# Side-chain replacements in a minibinder against an anti-sigma factor antagonist

The target is an anti-sigma factor antagonist from Planctomycetota.

Target sequence: MSGLQCQVRRHDKGFVARLAGTFGSAEAGTLDQELVPALGAAPGRVILDLSGLEMLGSAGVGAMLKLRRKVDEAGGKLVLADVPENIMKILEFSELHRVFTTAMSVDSAMHD

Starting binder sequence: MTEEEVEEEGITFEELREKFRELAEKAEEYFAAGISLEEALEKLEEYVKDMKIALRFVRRLHRLAEKGEMTKDQLILVFEILQVIVKEMEEMA

Predicted structure:
């Protein structure tokens, strides 16, 4: 039932968190539990690698919006990398492609 | 739903938030009634015709649906996401 894996790694410019599986109501707390504690006071560039994300529900979107606000407030920047086509369509339909910064790959996200 | 669009229409951010909250609730009502995607979008356009920002949003979705680029499940999810966006806007205040 809960099916989101979150693997966090630190890099010299910030953090990369790889998300895999489903991101719905049951998984809404995963970022607060597994990513946010690792970020510290100055997270820098926080990259969500969405290449393994199979499903994004409204609760998952909510979690990502809250993360974006927390990162922005700490002076960092949230970037969504390698967004699967089905997920990107939902962001575009919802006009959230204008809210989230996206990149084609993790490497691209790290370099602007 | 940008700050530029709010200023251009001459509305407050609170007015925008409230209209979109009402839109999401009305959409849920129409989807639960079991009417067609096309009929629901037509009714939503009529519901929000008094606010250009909201009407533009619904008309964009309507065009995507006409082109076969959006399923009913995707439309339902979009309006569920709208509720989440409205809630985030309230928490920022």
């Amino acid at each position: 039932m809960s099916g989101l894996q979150c693997q966090v790694r630190r890099h010299d410019k910030g953090f990369v968190a790889r998300l895999a599986g489903t991101f719905g109501s049951a998984e809404a707390g995963t970022l607060d539990q597994e990513l946010v504690p690792a970020l510290g006071a100055a997270p820098g560039r926080v990259i969500l690698d969405l290449s393994g994300l199979e499903m994004l529900g409204s609760a998952g979107v909510g979690a990502m919006l809250k993360l974006r606000r927390k990162v922005d407030e700490a002076g960092g920047k949230l970037v969504l990398a390698d967004v699967p086509e089905n997920i990107m369509k939902i962001l575009e339909f919802s006009e959230l492609h204008r809210v989230f910064t996206t990149a084609m790959s993790v490497d691209s996200a790290m370099h602007d | 739903m940008t700050e530029e669009e709010v200023e251009e229409e001459g509305i407050t951010f609170e007015e925008l938030r409230e209209k979109f909250r009402e839109l999401a609730e009305k959409a849920e009502e129409y989807f639960a009634a079991g009417i067609s995607l096309e009929e629901a979008l037509e009714k939503l356009e009529e519901y929000v015709k008094d606010m250009k920002i909201a009407l533009r949003f619904v008309r964009r979705l309507h065009r995507l649906a006409e082109k076969g680029e959006m399923t009913k499940d995707q439309l339902i999810l979009v309006f569920e996401i709208l509720q989440v966006i409205v809630k985030e806007m309230e928490e920022m205040a």

All structures and outcomes are computed predictions, with no laboratory measurement behind them.

## The fifth helix and the preceding loop

In the E69K/I81L/E91L mutant, predicted recognition of the target is poorer than in the starting design, the first incumbent. On the binder's fifth helix, L81 lies against target S58 and V61 as isoleucine does, while loop position 69 still only grazes target F93. Uncharged L91 forfeits the salt bridge to target R69, and binder F57 loses contact with target E95. No single replacement can be blamed.

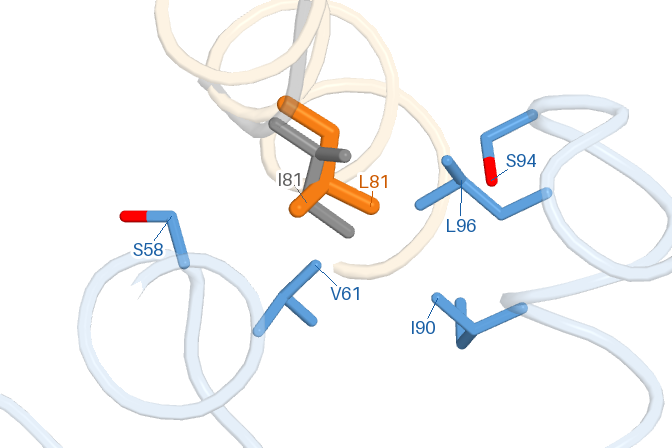
I81L beside target S58, V61, I90, S94 and L96, with the old side chain gray, the new one orange and target residues blue. Only one of the repeated predictions is pictured each time, with dashes for its possible hydrogen bonds; only those that persist from model to model count as bonds in the text.

For V78E/E80K/V84L, the model expects binding to fall sharply. Binder E78 keeps valine's contact with target F93 and adds hydrogen bonds to target S94, but binder Q74 parts from target I90 and F93. Positions 80 and 84 remain near target S58. Placing a carboxylate in largely nonpolar surroundings may cost more than its hydrogen bonds repay.

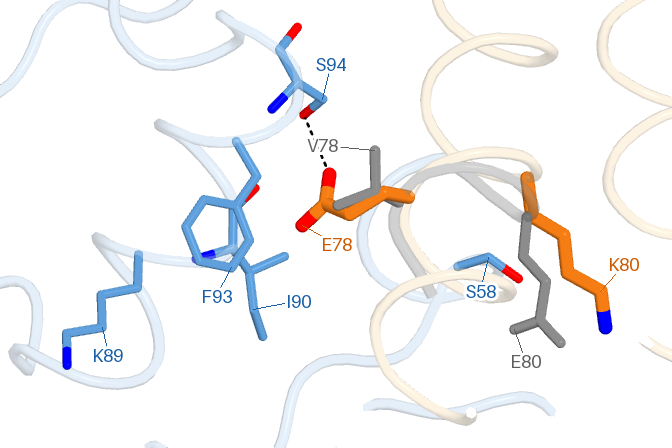
V78E and E80K with target S58, K89, I90, F93 and S94.

As a mutant of the incumbent, L77N/E80D is predicted to be a much weaker binder. Binder L77 rests on target G57, S58 and I90, whereas asparagine only skims this patch, and position 80 stays marginal. Binder L61 also loses target F93, and binder Q74 loses target I90, suggesting a wider loosening.

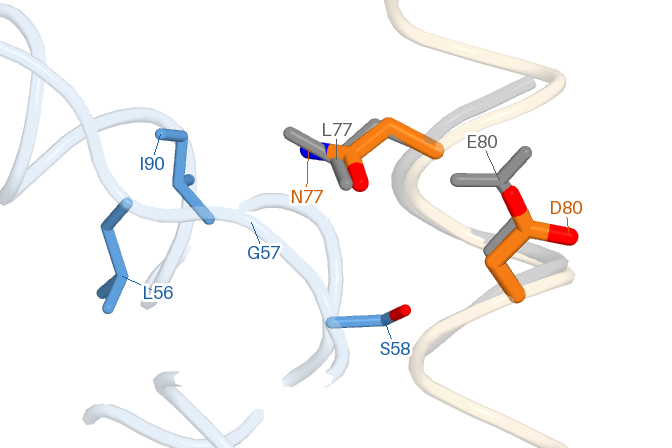
L77N and E80D with target L56, G57, S58 and I90.

Were the binder to take on M70I/E80Q, the predicted result would be an improvement in binding. Loop residue I70 meets target F93 as methionine does, and binder Q80, like glutamate, scarcely reaches target S58, so the contacts do not explain the gain. A less flexible side chain or the removal of a charge might contribute. Both replacements are carried forward in the new incumbent.

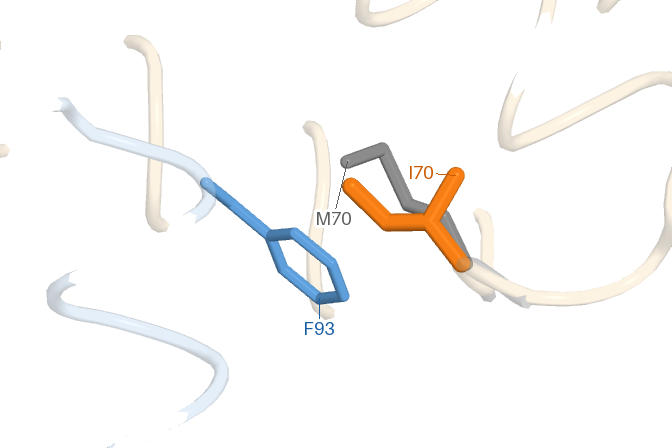
M70I beside target F93.

Mutant I70E/V78L/E91D shows a large loss in computed affinity. In the incumbent, I70 and V78 touch target F93, and E91 pairs with target R69. The mutant cannot be placed reliably on the target, so its contacts are unknown, although a charge beside the aromatic ring is a plausible liability.

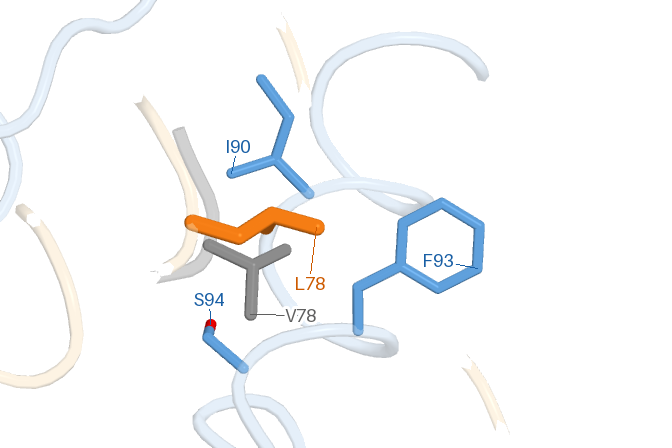
V78L with target I90, F93 and S94.

On evaluation, Y47F/L82F/V84A is predicted to bind far more weakly than the incumbent. Binder position 47, in the third helix, has no stable target contact with either side chain. F82 reaches target S94, which leucine does not, while A84 retains only a trace of valine's packing against target S58. That lost packing may matter, but so might changes within the binder's fold.

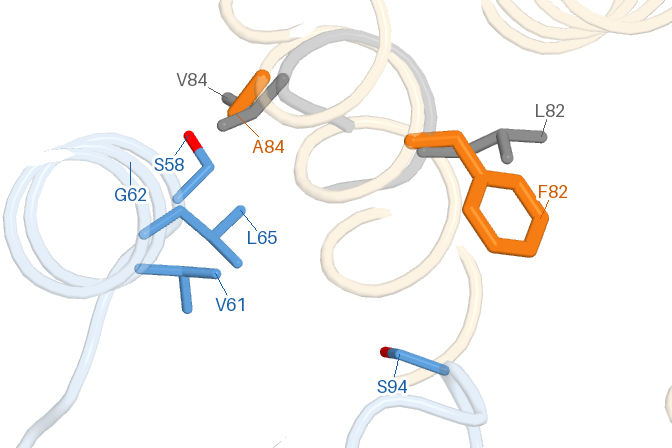
V84A and L82F with target S58, V61, G62, L65 and S94.

## The binder's C-terminal end and target R69

In the T2S/E88D/M92A mutant, modelled recognition is much poorer. The shorter binder D88 keeps the salt bridge to target R69 and the contact with L65, but gives up target K66. Binder A92 brushes R69, where methionine has no steady contact, and S2, like threonine, hardly meets target R98. These small shifts do not readily explain so large a loss.

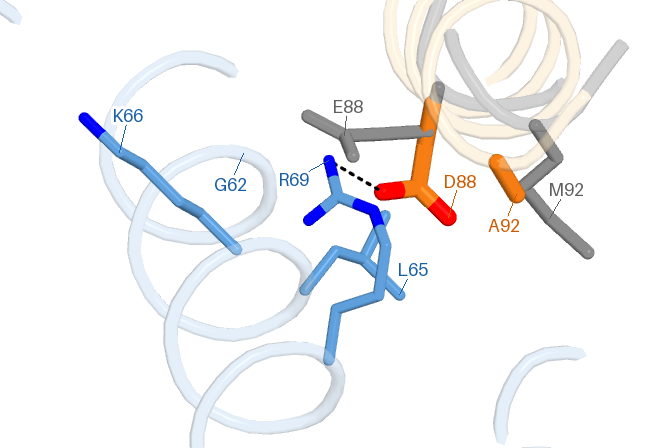
E88D and M92A with target G62, L65, K66 and R69.

For L64F/E88D, the model expects binding to hold. On the binder's fourth helix, F64 takes over leucine's contact with target F93. D88 again keeps target R69 while losing K66, and binder E5 gains a salt bridge to target R98. The shorter acid appears tolerable here, though the incumbent is retained.

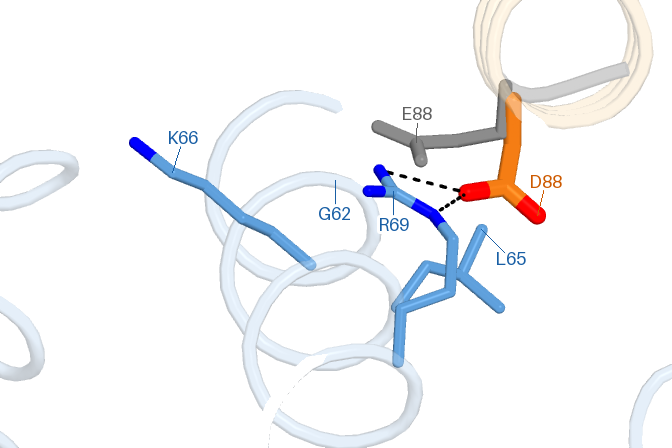
E88D with target G62, L65, K66 and R69.

Relative to the incumbent, E88D/M92A is a weaker binder in the prediction. Both positions behave as in T2S/E88D/M92A, with target K66 released and A92 just reaching target R69. Since E88D is tolerated alongside L64F, suspicion falls on M92A. The steeper loss when T2S is included implicates that replacement too, for reasons the contacts do not reveal.

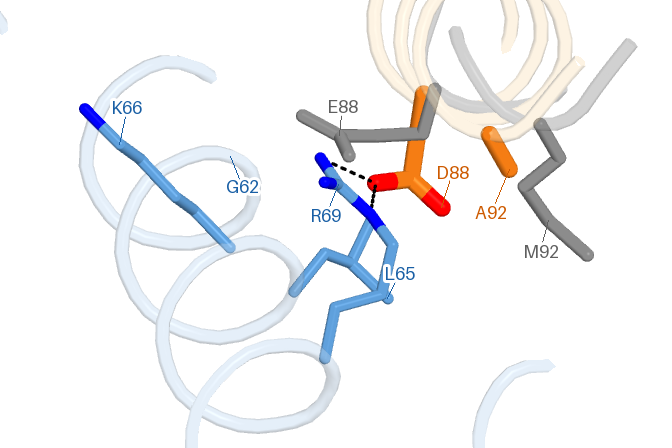
E88D and M92A beside target G62, L65, K66 and R69.

## Across the fourth and fifth helices

Were the binder to adopt R60E/L77W/V84Q, a large loss of binding would be expected. In the incumbent, R60 hydrogen-bonds to the backbone of target E92 and F93 and pairs with target E95, while L77 and V84 lie against target S58. No dependable arrangement emerges for the mutant. Glutamate could repel E95 and tryptophan could crowd the surface, but both ideas remain inferences.

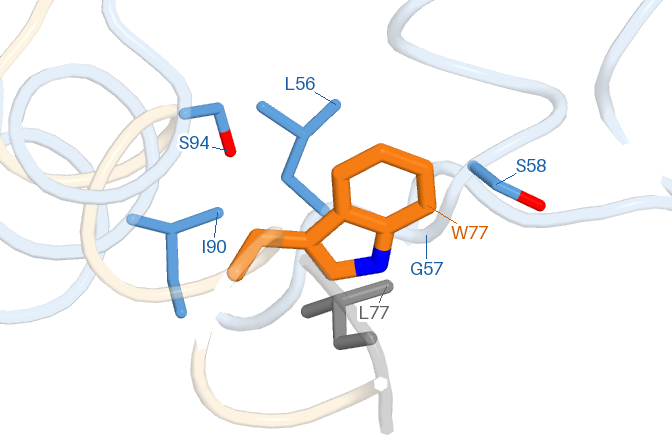
L77W laid onto the earlier design's pose, with target L56, G57, S58, I90 and S94.

Mutant F57R/L61M/V84Y shows a steep drop in predicted affinity. The original side chains contact target E95, F93 and S58, respectively, and the mutant complex is too uncertain to interpret. Tyrosine may be too bulky at binder position 84, although the accompanying replacements could equally be responsible.

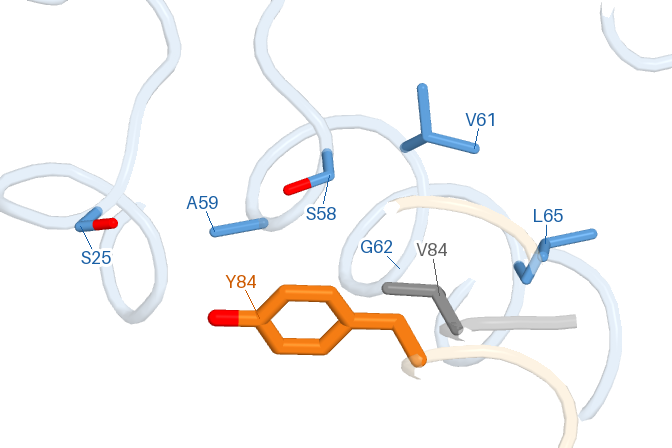
V84Y with target S25, S58, A59, V61, G62 and L65.

When evaluated, E42K/E88D is predicted to bind about as strongly as the incumbent, which stays in place. Neither charge at binder position 42, in the third helix, engages the target steadily. D88 once more holds target L65 and R69 without K66, supporting the view that the K66 contact is dispensable.

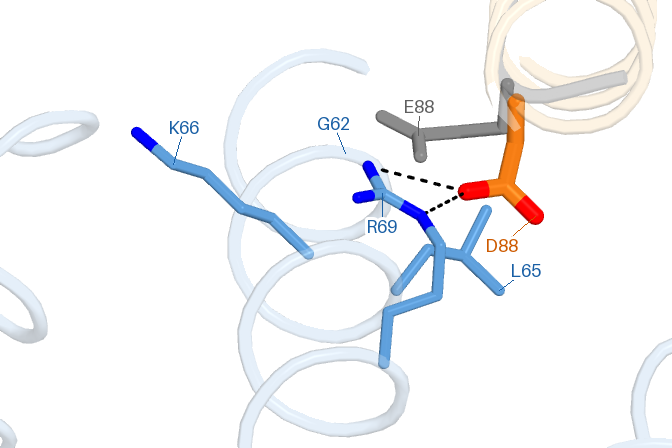
E88D beside target G62, L65, K66 and R69.

In the M1Y/Q80T/E88M mutant, predicted recognition is far poorer. Binder position 1 trades a glancing contact with target R98 for one with E95, and T80 settles closer against target S58. M88 preserves packing with target L65 and K66 but cannot form a salt bridge to R69, and binder E91 loses its own bridge too. Leaving that arginine without an acidic partner is a likely cause.

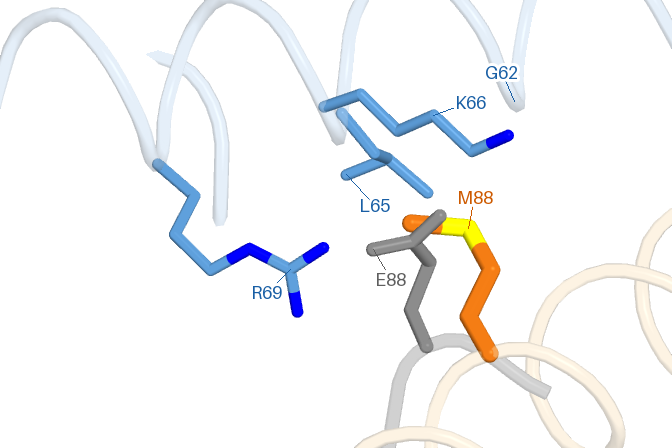
E88M with target G62, L65, K66 and R69.

## The surface around target F93

For E42K/L64F/L82F, the model expects binding to rise. Binder K42 still makes no lasting contact, but F64 spans target E92 and F93, where leucine meets only F93. F82 newly reaches target S94, as do binder V78 and I81. Broader packing plausibly explains the gain, though no replacement is isolated. The result also suggests that the loss with Y47F/L82F/V84A is not due to L82F alone. All three replacements pass into the new incumbent.

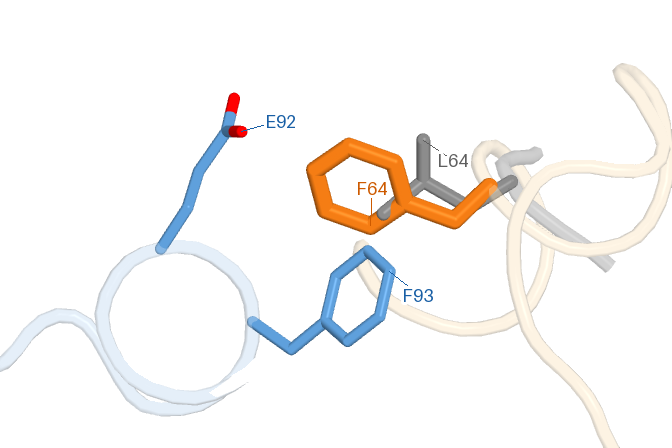
L64F with target E92 and F93.

As a mutant of this incumbent, F57Q/L77Q is predicted to be about equally effective, and it is not adopted. Binder Q57 exchanges packing against target E95 for a hydrogen bond. Q77 keeps target I90 and trades packing at G57 and S58 for a hydrogen bond to the target's L56 backbone, while binder R60 loses its bond to the target's E92 backbone. Glutamine, longer than the asparagine tried at position 77, may have the reach to compensate for lost packing.

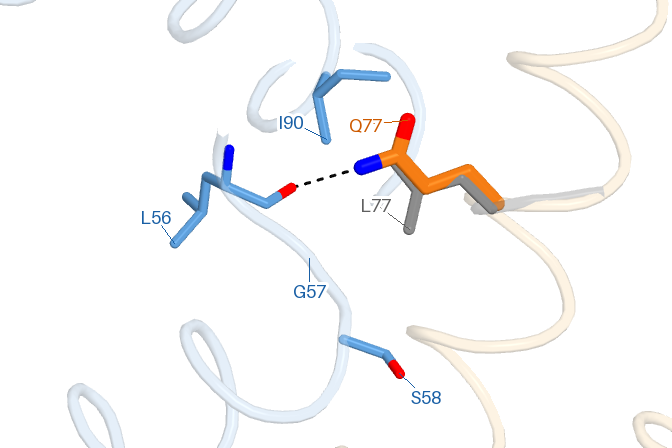
L77Q with target L56, G57, S58 and I90.

Were the binder to take on F64Y/Q74V/E91D, predicted binding would be essentially unchanged, so the incumbent stands. Binder Y64 keeps the ring's contacts and adds a hydrogen bond to target E92. V74 retains target F93 but not I90, D91 loses the salt bridge to target R69, and binder V78 leaves target S94. Either these changes are minor or they offset one another.

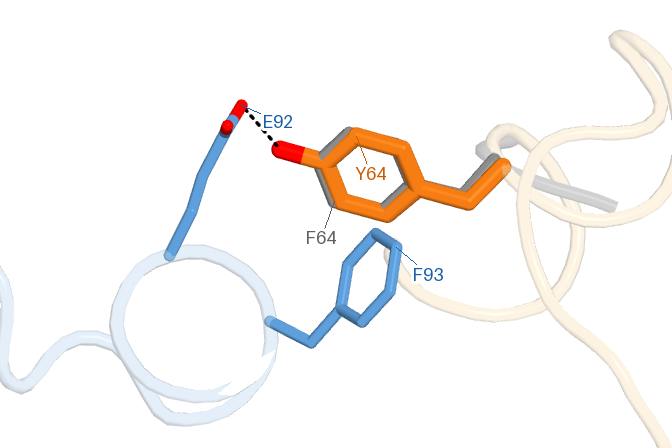
F64Y with target E92 and F93.

## The resulting interface

The best design combines M70I/E80Q with E42K/L64F/L82F. Its interface is modelled with confidence, and its predicted binding is far better than that of the starting design.

Final binder sequence: MTEEEVEEEGITFEELREKFRELAEKAEEYFAAGISLEEALKKLEEYVKDMKIALRFVRRLHRFAEKGEITKDQLILVFQIFQVIVKEMEEMA

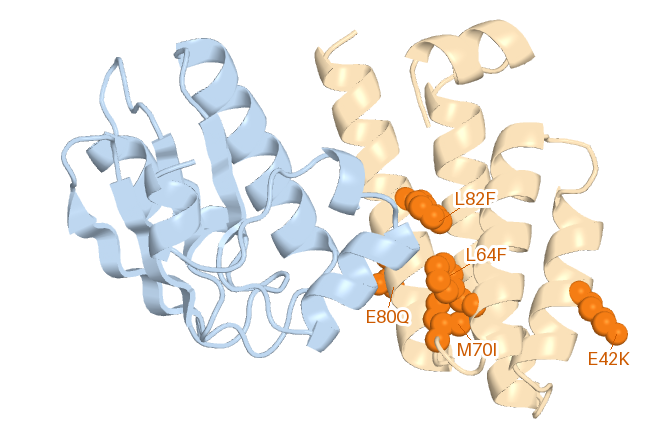
The whole final complex, with the target pale blue, the binder pale orange and side chains that differ from the start as orange spheres.

The predictions favor a largely nonpolar cradle around target F93 and S94, built from binder L61, I70, V78 and I81 with aromatic rings at positions 64 and 82. Beside it, binder R60 grips the target backbone and, with R56, pairs with target E95. Along the fifth helix, binder L77, I81 and V84 cover target S58, and I85 meets target L96. Glutamine appears acceptable at binder positions 57 and 77, where it finds hydrogen bonds. Target R69 is best served by an acid at binder position 88, either glutamate or aspartate, with M92 retained nearby, whereas the bridge from position 91 seems less important.

The predictions disfavor mutants with acids at binder positions 60, 70 or 78, asparagine or tryptophan at 77, a departure from valine at 84, or no acidic partner for target R69. Each of these cautions is inferred from replacements made in combination.